The target is peptide chain release factor N(5)-glutamine methyltransferase from an unclassified Spiroplasma.

Target sequence: MTYHQLLQKGQKLYADYRSHHCKWLLAHLADYSLQELYANLDIESKVSEEDFYALININLQGKPLAYILGYQTFLGRDFIVNPNVFIPRTETQELVENLLYYVDDYFQDVKQIKVLDIATGSGAIAISLALEEEKVFVVASDISSEALKVAKANALNLNCQNIKFVNSNLLASFVNNDDKFDILVCNPPYIGIDEQIENTVKDYEPHLALFATDNGLFFYKLIFKQVKTIMNNKYLLAFEFGYSQKAALEVLVKQYFATSEYEFIKDISDRWRMLFIYNE

Starting minibinder sequence: MYKIISVFERPKTGELRVRLQDDDGDYAYVQYDANGKVLITNNIDPDDLDAAGVNYDAAREYLRER

This is the structural model for those sequences.
Amino acid sequence: MTYHQLLQKGQKLYADYRSHHCKWLLAHLADYSLQELYANLDIESKVSEEDFYALININLQGKPLAYILGYQTFLGRDFIVNPNVFIPRTETQELVENLLYYVDDYFQDVKQIKVLDIATGSGAIAISLALEEEKVFVVASDISSEALKVAKANALNLNCQNIKFVNSNLLASFVNNDDKFDILVCNPPYIGIDEQIENTVKDYEPHLALFATDNGLFFYKLIFKQVKTIMNNKYLLAFEFGYSQKAALEVLVKQYFATSEYEFIKDISDRWRMLFIYNE
Amino acid sequence: MYKIISVFERPKTGELRVRLQDDDGDYAYVQYDANGKVLITNNIDPDDLDAAGVNYDAAREYLRER
Repeated sequence: MTYHQLLQKGQKLYADYRSHHCKWLLAHLADYSLQELYANLDIESKVSEEDFYALININLQGKPLAYILGYQTFLGRDFIVNPNVFIPRTETQELVENLLYYVDDYFQDVKQIKVLDIATGSGAIAISLALEEEKVFVVASDISSEALKVAKANALNLNCQNIKFVNSNLLASFVNNDDKFDILVCNPPYIGIDEQIENTVKDYEPHLALFATDNGLFFYKLIFKQVKTIMNNKYLLAFEFGYSQKAALEVLVKQYFATSEYEFIKDISDRWRMLFIYNE
Repeated sequence: MYKIISVFERPKTGELRVRLQDDDGDYAYVQYDANGKVLITNNIDPDDLDAAGVNYDAAREYLRER
């Protein structure tokens, strides 16, 4: 059976939009890129029907494509993911891109920039920033040791060397320390406990990475309370947040950062997504 | 078929990061240096960029129009 015939048979097993997952599943099993799969459509498949249909059935049960493939692309690089980490989202890529604007503009004359990435998960933000800017050194932290195993594997696979990993409950490992940071970046859990989300996310992704009390504001409040004690005088704070949280989050920013500049930025879908706070 | 959905230019280096989307909604990525040389691709063959109409010149045009 050719790859083309196998792909067509697999696509017919789907009754919904997920039929386009078939090309990814087949390419994965063949150890091909999509381009390589398409170049070899008329070749006899090395992938068995049994193996291909097994993955299709797992996907039909609701398992996210990224967890089946074992990776998610983020800023053009493939990051290992498994159920111990949140799957990096497309909108989070813009946080890193906007952060690089601030690095270039606000830290132009700084020779080495020390960055703290809180709740690093797969390491997508931390590793991407470290690979895009050589003068940055990133401390990537997470409360989950299993998430840090994934992030460490990603750093190794992507040959990222200007990074280290720390197991920490938010800022706990960094307070009462003489070492200060120039930048803190965080995409914390911000989904409210009672908020409706897709079953594929709810059933398969780690709840520690998704949900927060206080209508999703809990982690922002904890960070805002202590973050100044770990930052240098010239600092930048960068956060992702849920689009409905802007008004409530702005109240907290004014409360904790009364004398600082701040900027709220929308993502490419025109939804509030990013917060930057900086001290002149 | 691909369309450009965003372009990030890094002013310090002149590098461009281009996000593309195909008809299925799947993403592809291209990163260019300041001179338009391809540095990184993901999920697209760099030899196909011209024929797909999503090359460096198209990315620069996209930036001018936003």

Every structure and binding outcome here is a computed prediction, not a measurement.

Does R19L+N42Y render the binder less effective at binding the target?

Yes, it is predicted to be far less effective than the starting design. On binder strand 4, tyrosine rests against target T73 but gives up N42's hydrogen bonds to target D78 and the G76 backbone. On strand 2, leucine removes a positive charge near target E94 and E97. Either edit could be responsible.

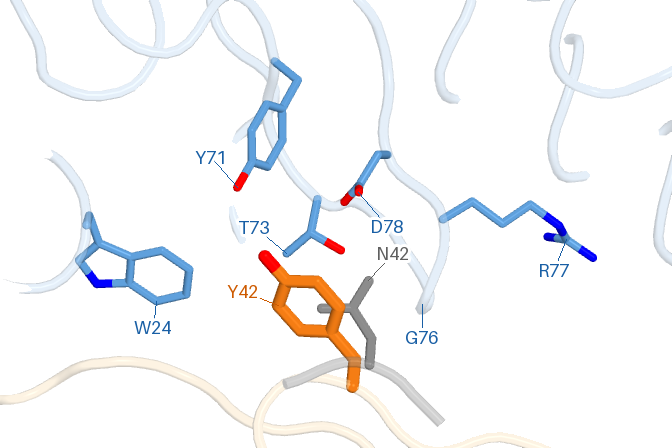
N42Y near target T73, G76 and D78, with the old side chain gray, the new one orange and target residues blue. In every panel, a dashed line is a polar contact in that particular model; the text goes by what most predictions agree on, which may be fewer bonds.

If we make R19N, do we lose affinity?

Yes, predicted affinity falls sharply. Binder R19 only grazes target Q93, E94 and E97, yet with asparagine there, binder Y29 and E9 lose their hydrogen bonds to target Q93 and Y101, respectively. Arginine's reach toward this acidic patch may matter more than its light contacts suggest.

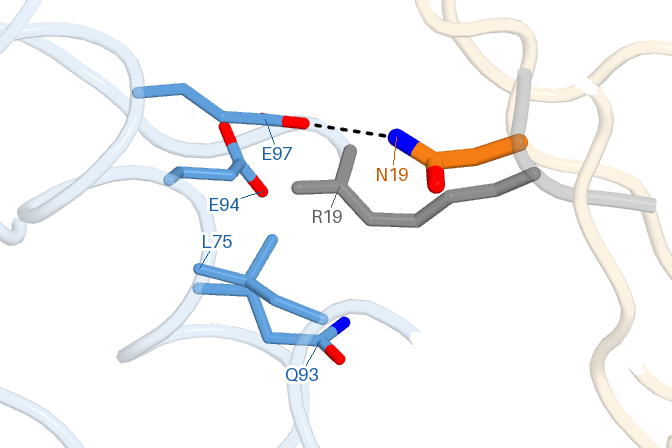
R19N beside target Q93, E94 and E97.

Does N42S compromise binding relative to the best design so far?

No, it is predicted to roughly match the starting design, which stays in place. Serine still sits against target G76 but lacks asparagine's hydrogen bonds, so those bonds appear dispensable.

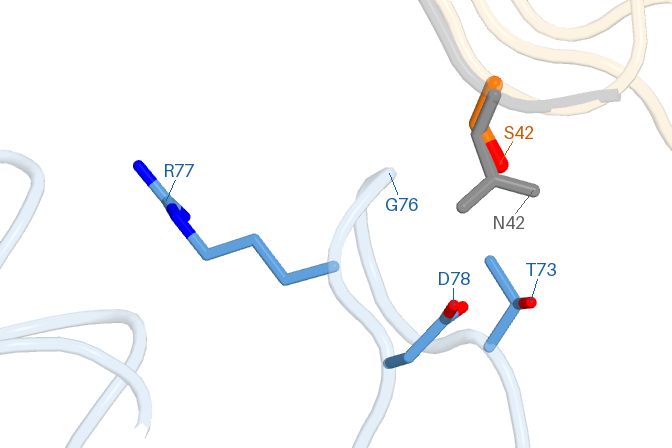
N42S beside target G76 and D78.

Is R19Y+N42S worth making?

Not for binding; little change is expected, and neither edit is kept. Binder Y19 lies against target Q93 and hydrogen-bonds to E97, while binder Y29 leaves Q93. Since N42S alone is neutral, a long side chain with a polar tip can apparently stand in for arginine, even without a charge.

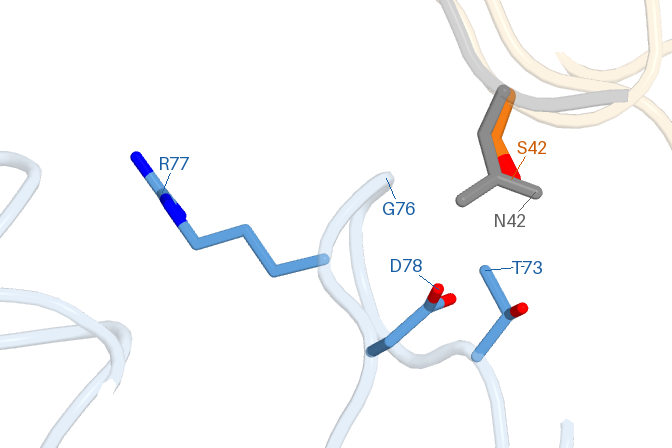
N42S in this candidate, with target T73, G76, R77 and D78.

Does D26T+N42L make the binder–target association less stable?

Yes, the modelled association is much less stable. On binder strand 3, threonine trades D26's salt bridge to target K23 for a hydrogen bond and loses the one to target W24. Binder L42 meets target T73 and G76 without polar bonds. The lost charge pair is a plausible cause, but the edits are not separated.

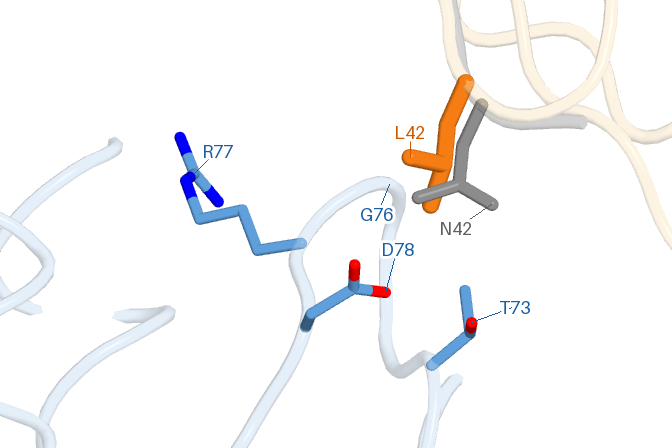
N42L near target T73, G76 and D78.

Does Y2I+I5K do anything to binding at all?

Not really; the prediction is about neutral, and the candidate is set aside. Both edits lie on binder strand 1, where position 2 has no lasting target contact and position 5 only brushes target I268, before and after.

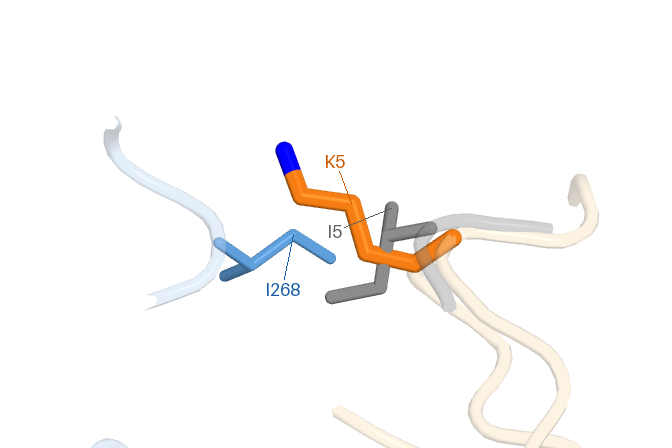
I5K beside target I268.

Does E9Q+R19N leave the binder less effective?

Yes, predicted binding is weaker. Binder position 9, on strand 1, loses its backbone hydrogen bond to target Y101, and binder Y29 again parts from target T73 and Q93. The drop is smaller than with R19N alone, perhaps because binder P11 and K12 make new contacts with target D104.

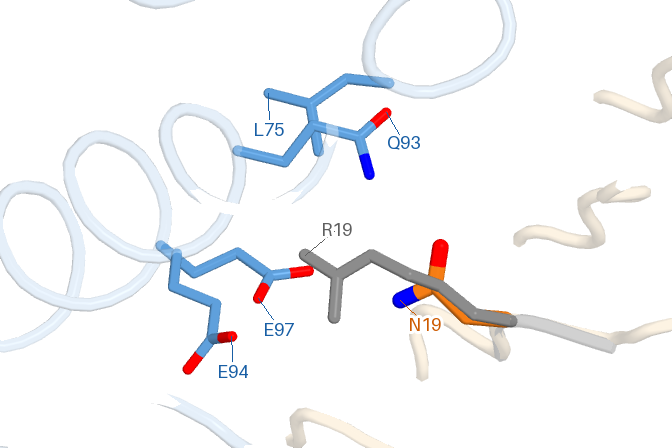
R19N in this candidate, with target L75, Q93, E94 and E97.

If we make Y29H, does affinity fall?

No, predicted affinity is about the same, so the starting design stays. Histidine on binder strand 3 loses tyrosine's contact with target T73 but still touches G76 and hydrogen-bonds to Q93. The smaller ring seems to do much the same job.

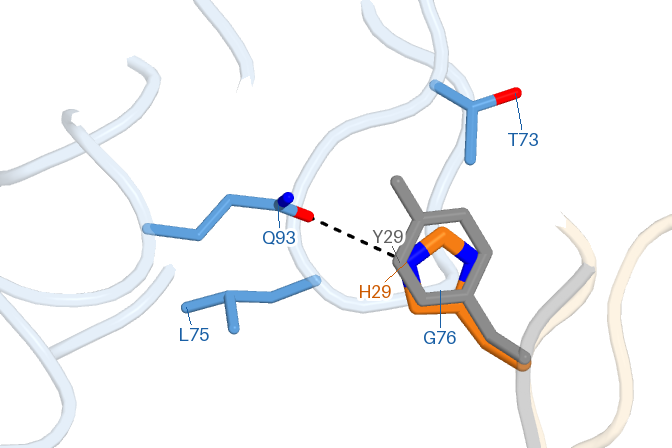
Y29H among target T73, L75, G76 and Q93.

Does R10M+R19L compromise binding compared with the best design so far?

Yes, severely in the prediction. Binder R10, on strand 1, forms salt bridges with target D104 and E133 and a hydrogen bond to the E132 backbone, which methionine's side chain cannot supply. Removing both arginines from an acidic face is a likely cause, but this candidate cannot be placed reliably on the target, so its contacts are unknown.

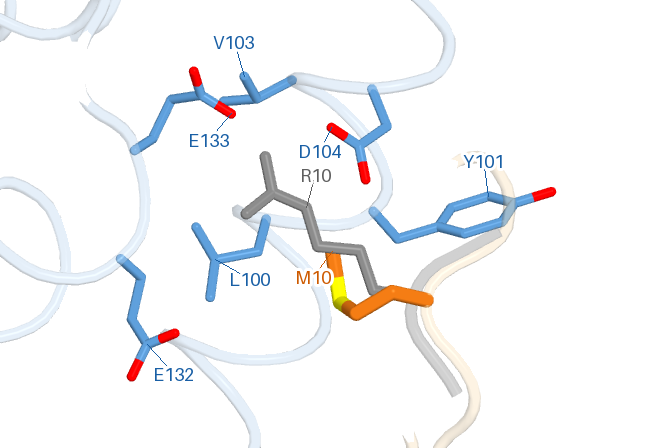
R10M with target D104, E132 and E133.

Would Q31K be worth it for the binder?

Probably, yes. A gain in binding is predicted, and this becomes the best design so far. Glutamine on binder strand 3 hardly reaches target E132, whereas lysine forms a salt bridge with it. That attraction seems to outweigh repulsion from nearby target R77.

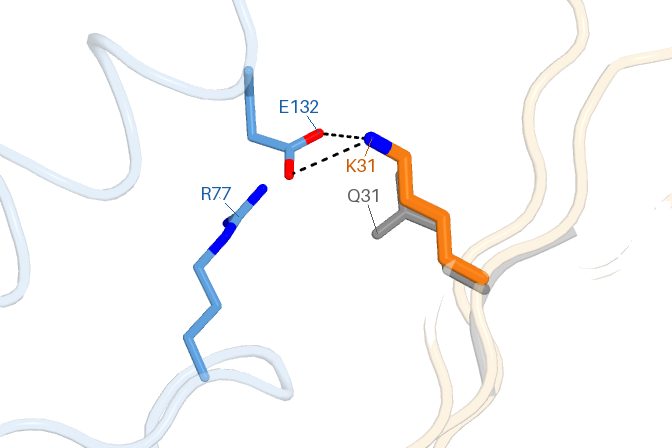
Q31K with target R77 and E132.

With K31 in place, does R19V make the association less stable?

Yes, it is predicted to be less stable. In the best design so far, binder R19 forms a salt bridge with target E94. Short, nonpolar valine keeps no lasting contact, which again suggests that this position needs reach and a polar tip.

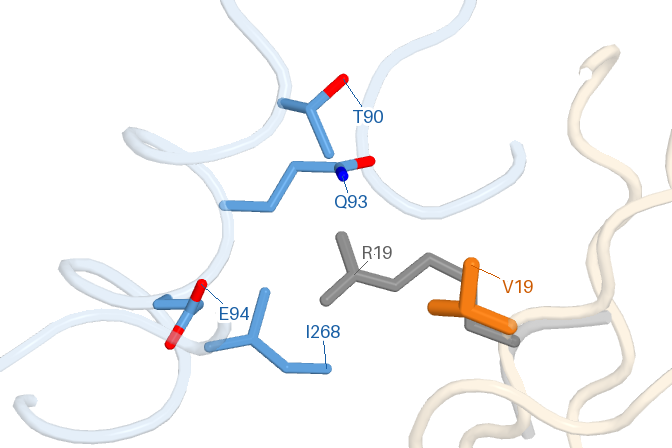
R19V near target T90, Q93 and E94.

Does R10N+D26Y have any effect on binding?

Yes, it greatly weakens predicted binding. The binder settles differently on the target: its N10 only skims target E132, and its Y26 meets target I268 and D270 instead of H20, K23 and W24. Both positions lose their salt bridges, so neither edit can take the blame alone.

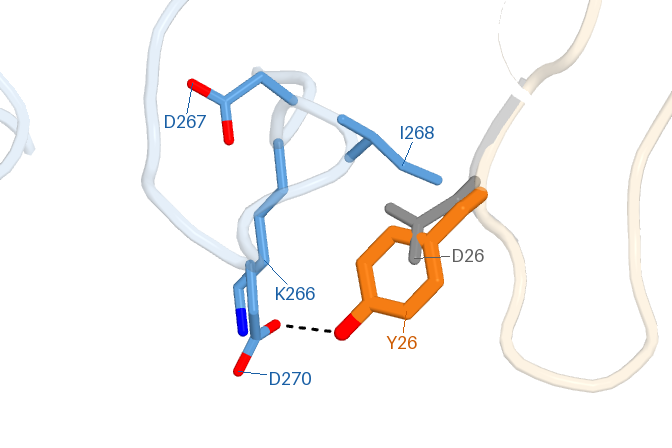
D26Y near target I268 and D270, with the old binder laid onto the new pose.

Does F8L+K31S render the binder less effective against the target?

Yes, far less effective by prediction. Leucine on binder strand 1 retains F8's contacts with target E97 and Y101, while serine loses the salt bridge to target E132. That loss probably contributes, though giving up the broad aromatic ring may also cost something.

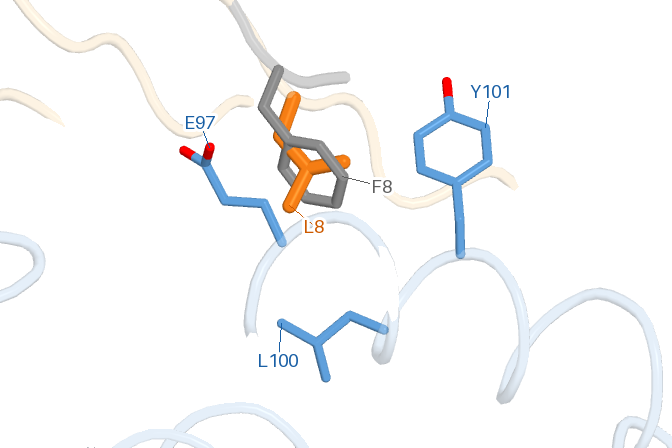
F8L beside target E97, L100 and Y101.

Do we lose affinity by making R10N+D22Y?

Yes, computed affinity falls steeply. Binder N10 lets go of target D104, E132 and E133. On strand 2, tyrosine removes D22's salt bridge to target K23, and binder D24 loses its own bridge to that lysine. Damage to either charged patch could explain the fall.

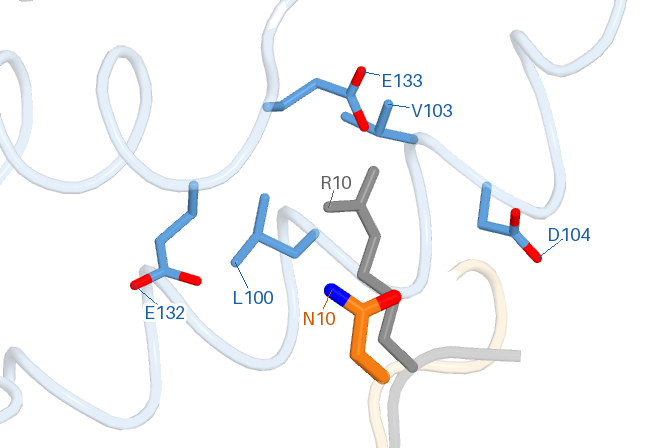
R10N with target D104, E132 and E133.

Does E9Q+N42S compromise binding relative to the best design so far?

No, the predictions are about level, and the edits are not carried forward. Hydrogen bonds to target Y101, G76 and D78 disappear, while binder P11 and K12 gain contacts with target D104. The lost bonds may be minor, or offset by those gains.

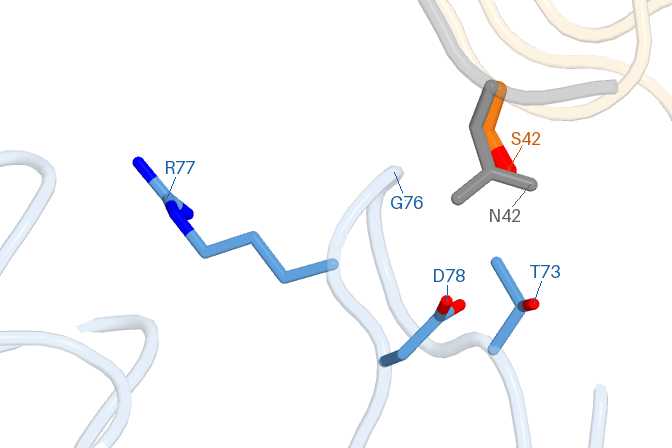
N42S alongside target G76, R77 and D78.

Is I40L+D45L worth making?

Probably, yes. Stronger binding is predicted, and both edits join Q31K in the best design so far. Binder L40 on strand 4 settles against target G76, and binder L45 in a loop against target Q35, where the old residues made only glancing contact. Closer packing may explain the gain, though each edit's share is unknown.

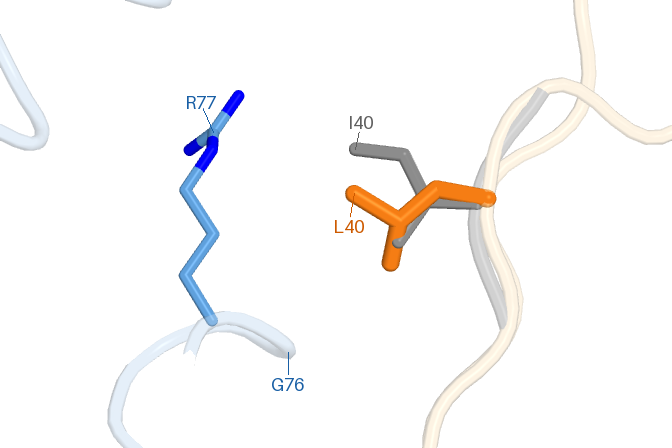
I40L beside target G76 and R77.

Does R17F+Y29F make the binder–target association less stable?

No, the modelled association becomes more stable, and both edits are kept. On binder strand 2, F17 gives up arginine's salt bridge to target E132 and hydrogen bond to the L75 backbone, but lies against target L100 and E132 and removes a like charge near R77. Binder F29 loses the hydrogen bond to target Q93 and covers L75 and G76. Nonpolar packing and reduced repulsion may together repay the lost polar bonds, but neither edit is tested alone.

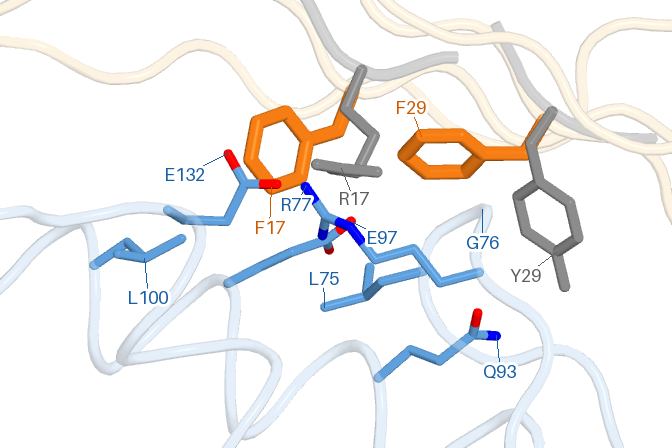
R17F+Y29F among target L75, G76, R77, Q93, L100 and E132.

Which design comes out best overall?

The one carrying R17F+Y29F+Q31K+I40L+D45L, which has a confidently modelled interface and is predicted to bind far better than the start.

Final sequence: MYKIISVFERPKTGELFVRLQDDDGDYAFVKYDANGKVLLTNNILPDDLDAAGVNYDAAREYLRER

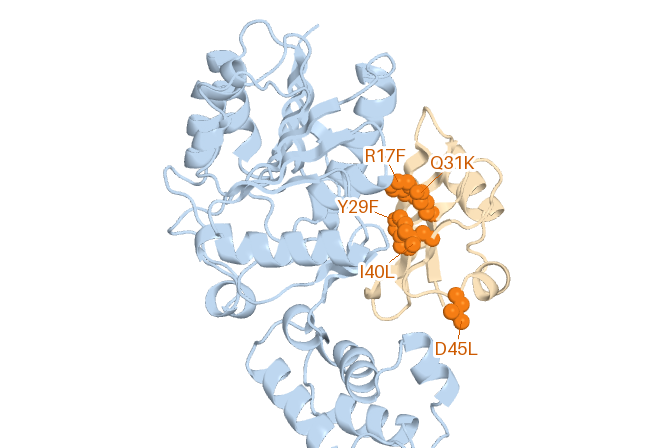
The final complex, with the target pale blue, the binder pale orange and side chains that differ from the start as orange spheres.

What does this target want from a binder?

The predictions favor complementary charges around a closely packed middle. Binder R10 pairs with target D104 and E133, and binder K31 with target E132. Binder position 19 favors a long side chain with a polar tip, arginine or tyrosine, directed toward target E94 or E97. The acidic binder residues D22, D24 and D26 gather around target K23.

For packing, the predictions favor aromatic rings at binder positions 8, 17 and 29, against the target surface from Y101 and L100 to L75 and G76, and leucines at 40 and 45, against target G76 and Q35. The support for these choices, as for binder R10, D22 and D26, comes from paired edits.

They disfavor short or nonpolar residues at binder position 19, and candidates that strip the charge from 10, 22, 26 or 31. Binder position 42 accepts asparagine or serine, while leucine and tyrosine there appear only in pairs predicted to bind far worse. Not every hydrogen bond needs preserving: those from the side chains at binder positions 29 and 42 can go without a predicted loss.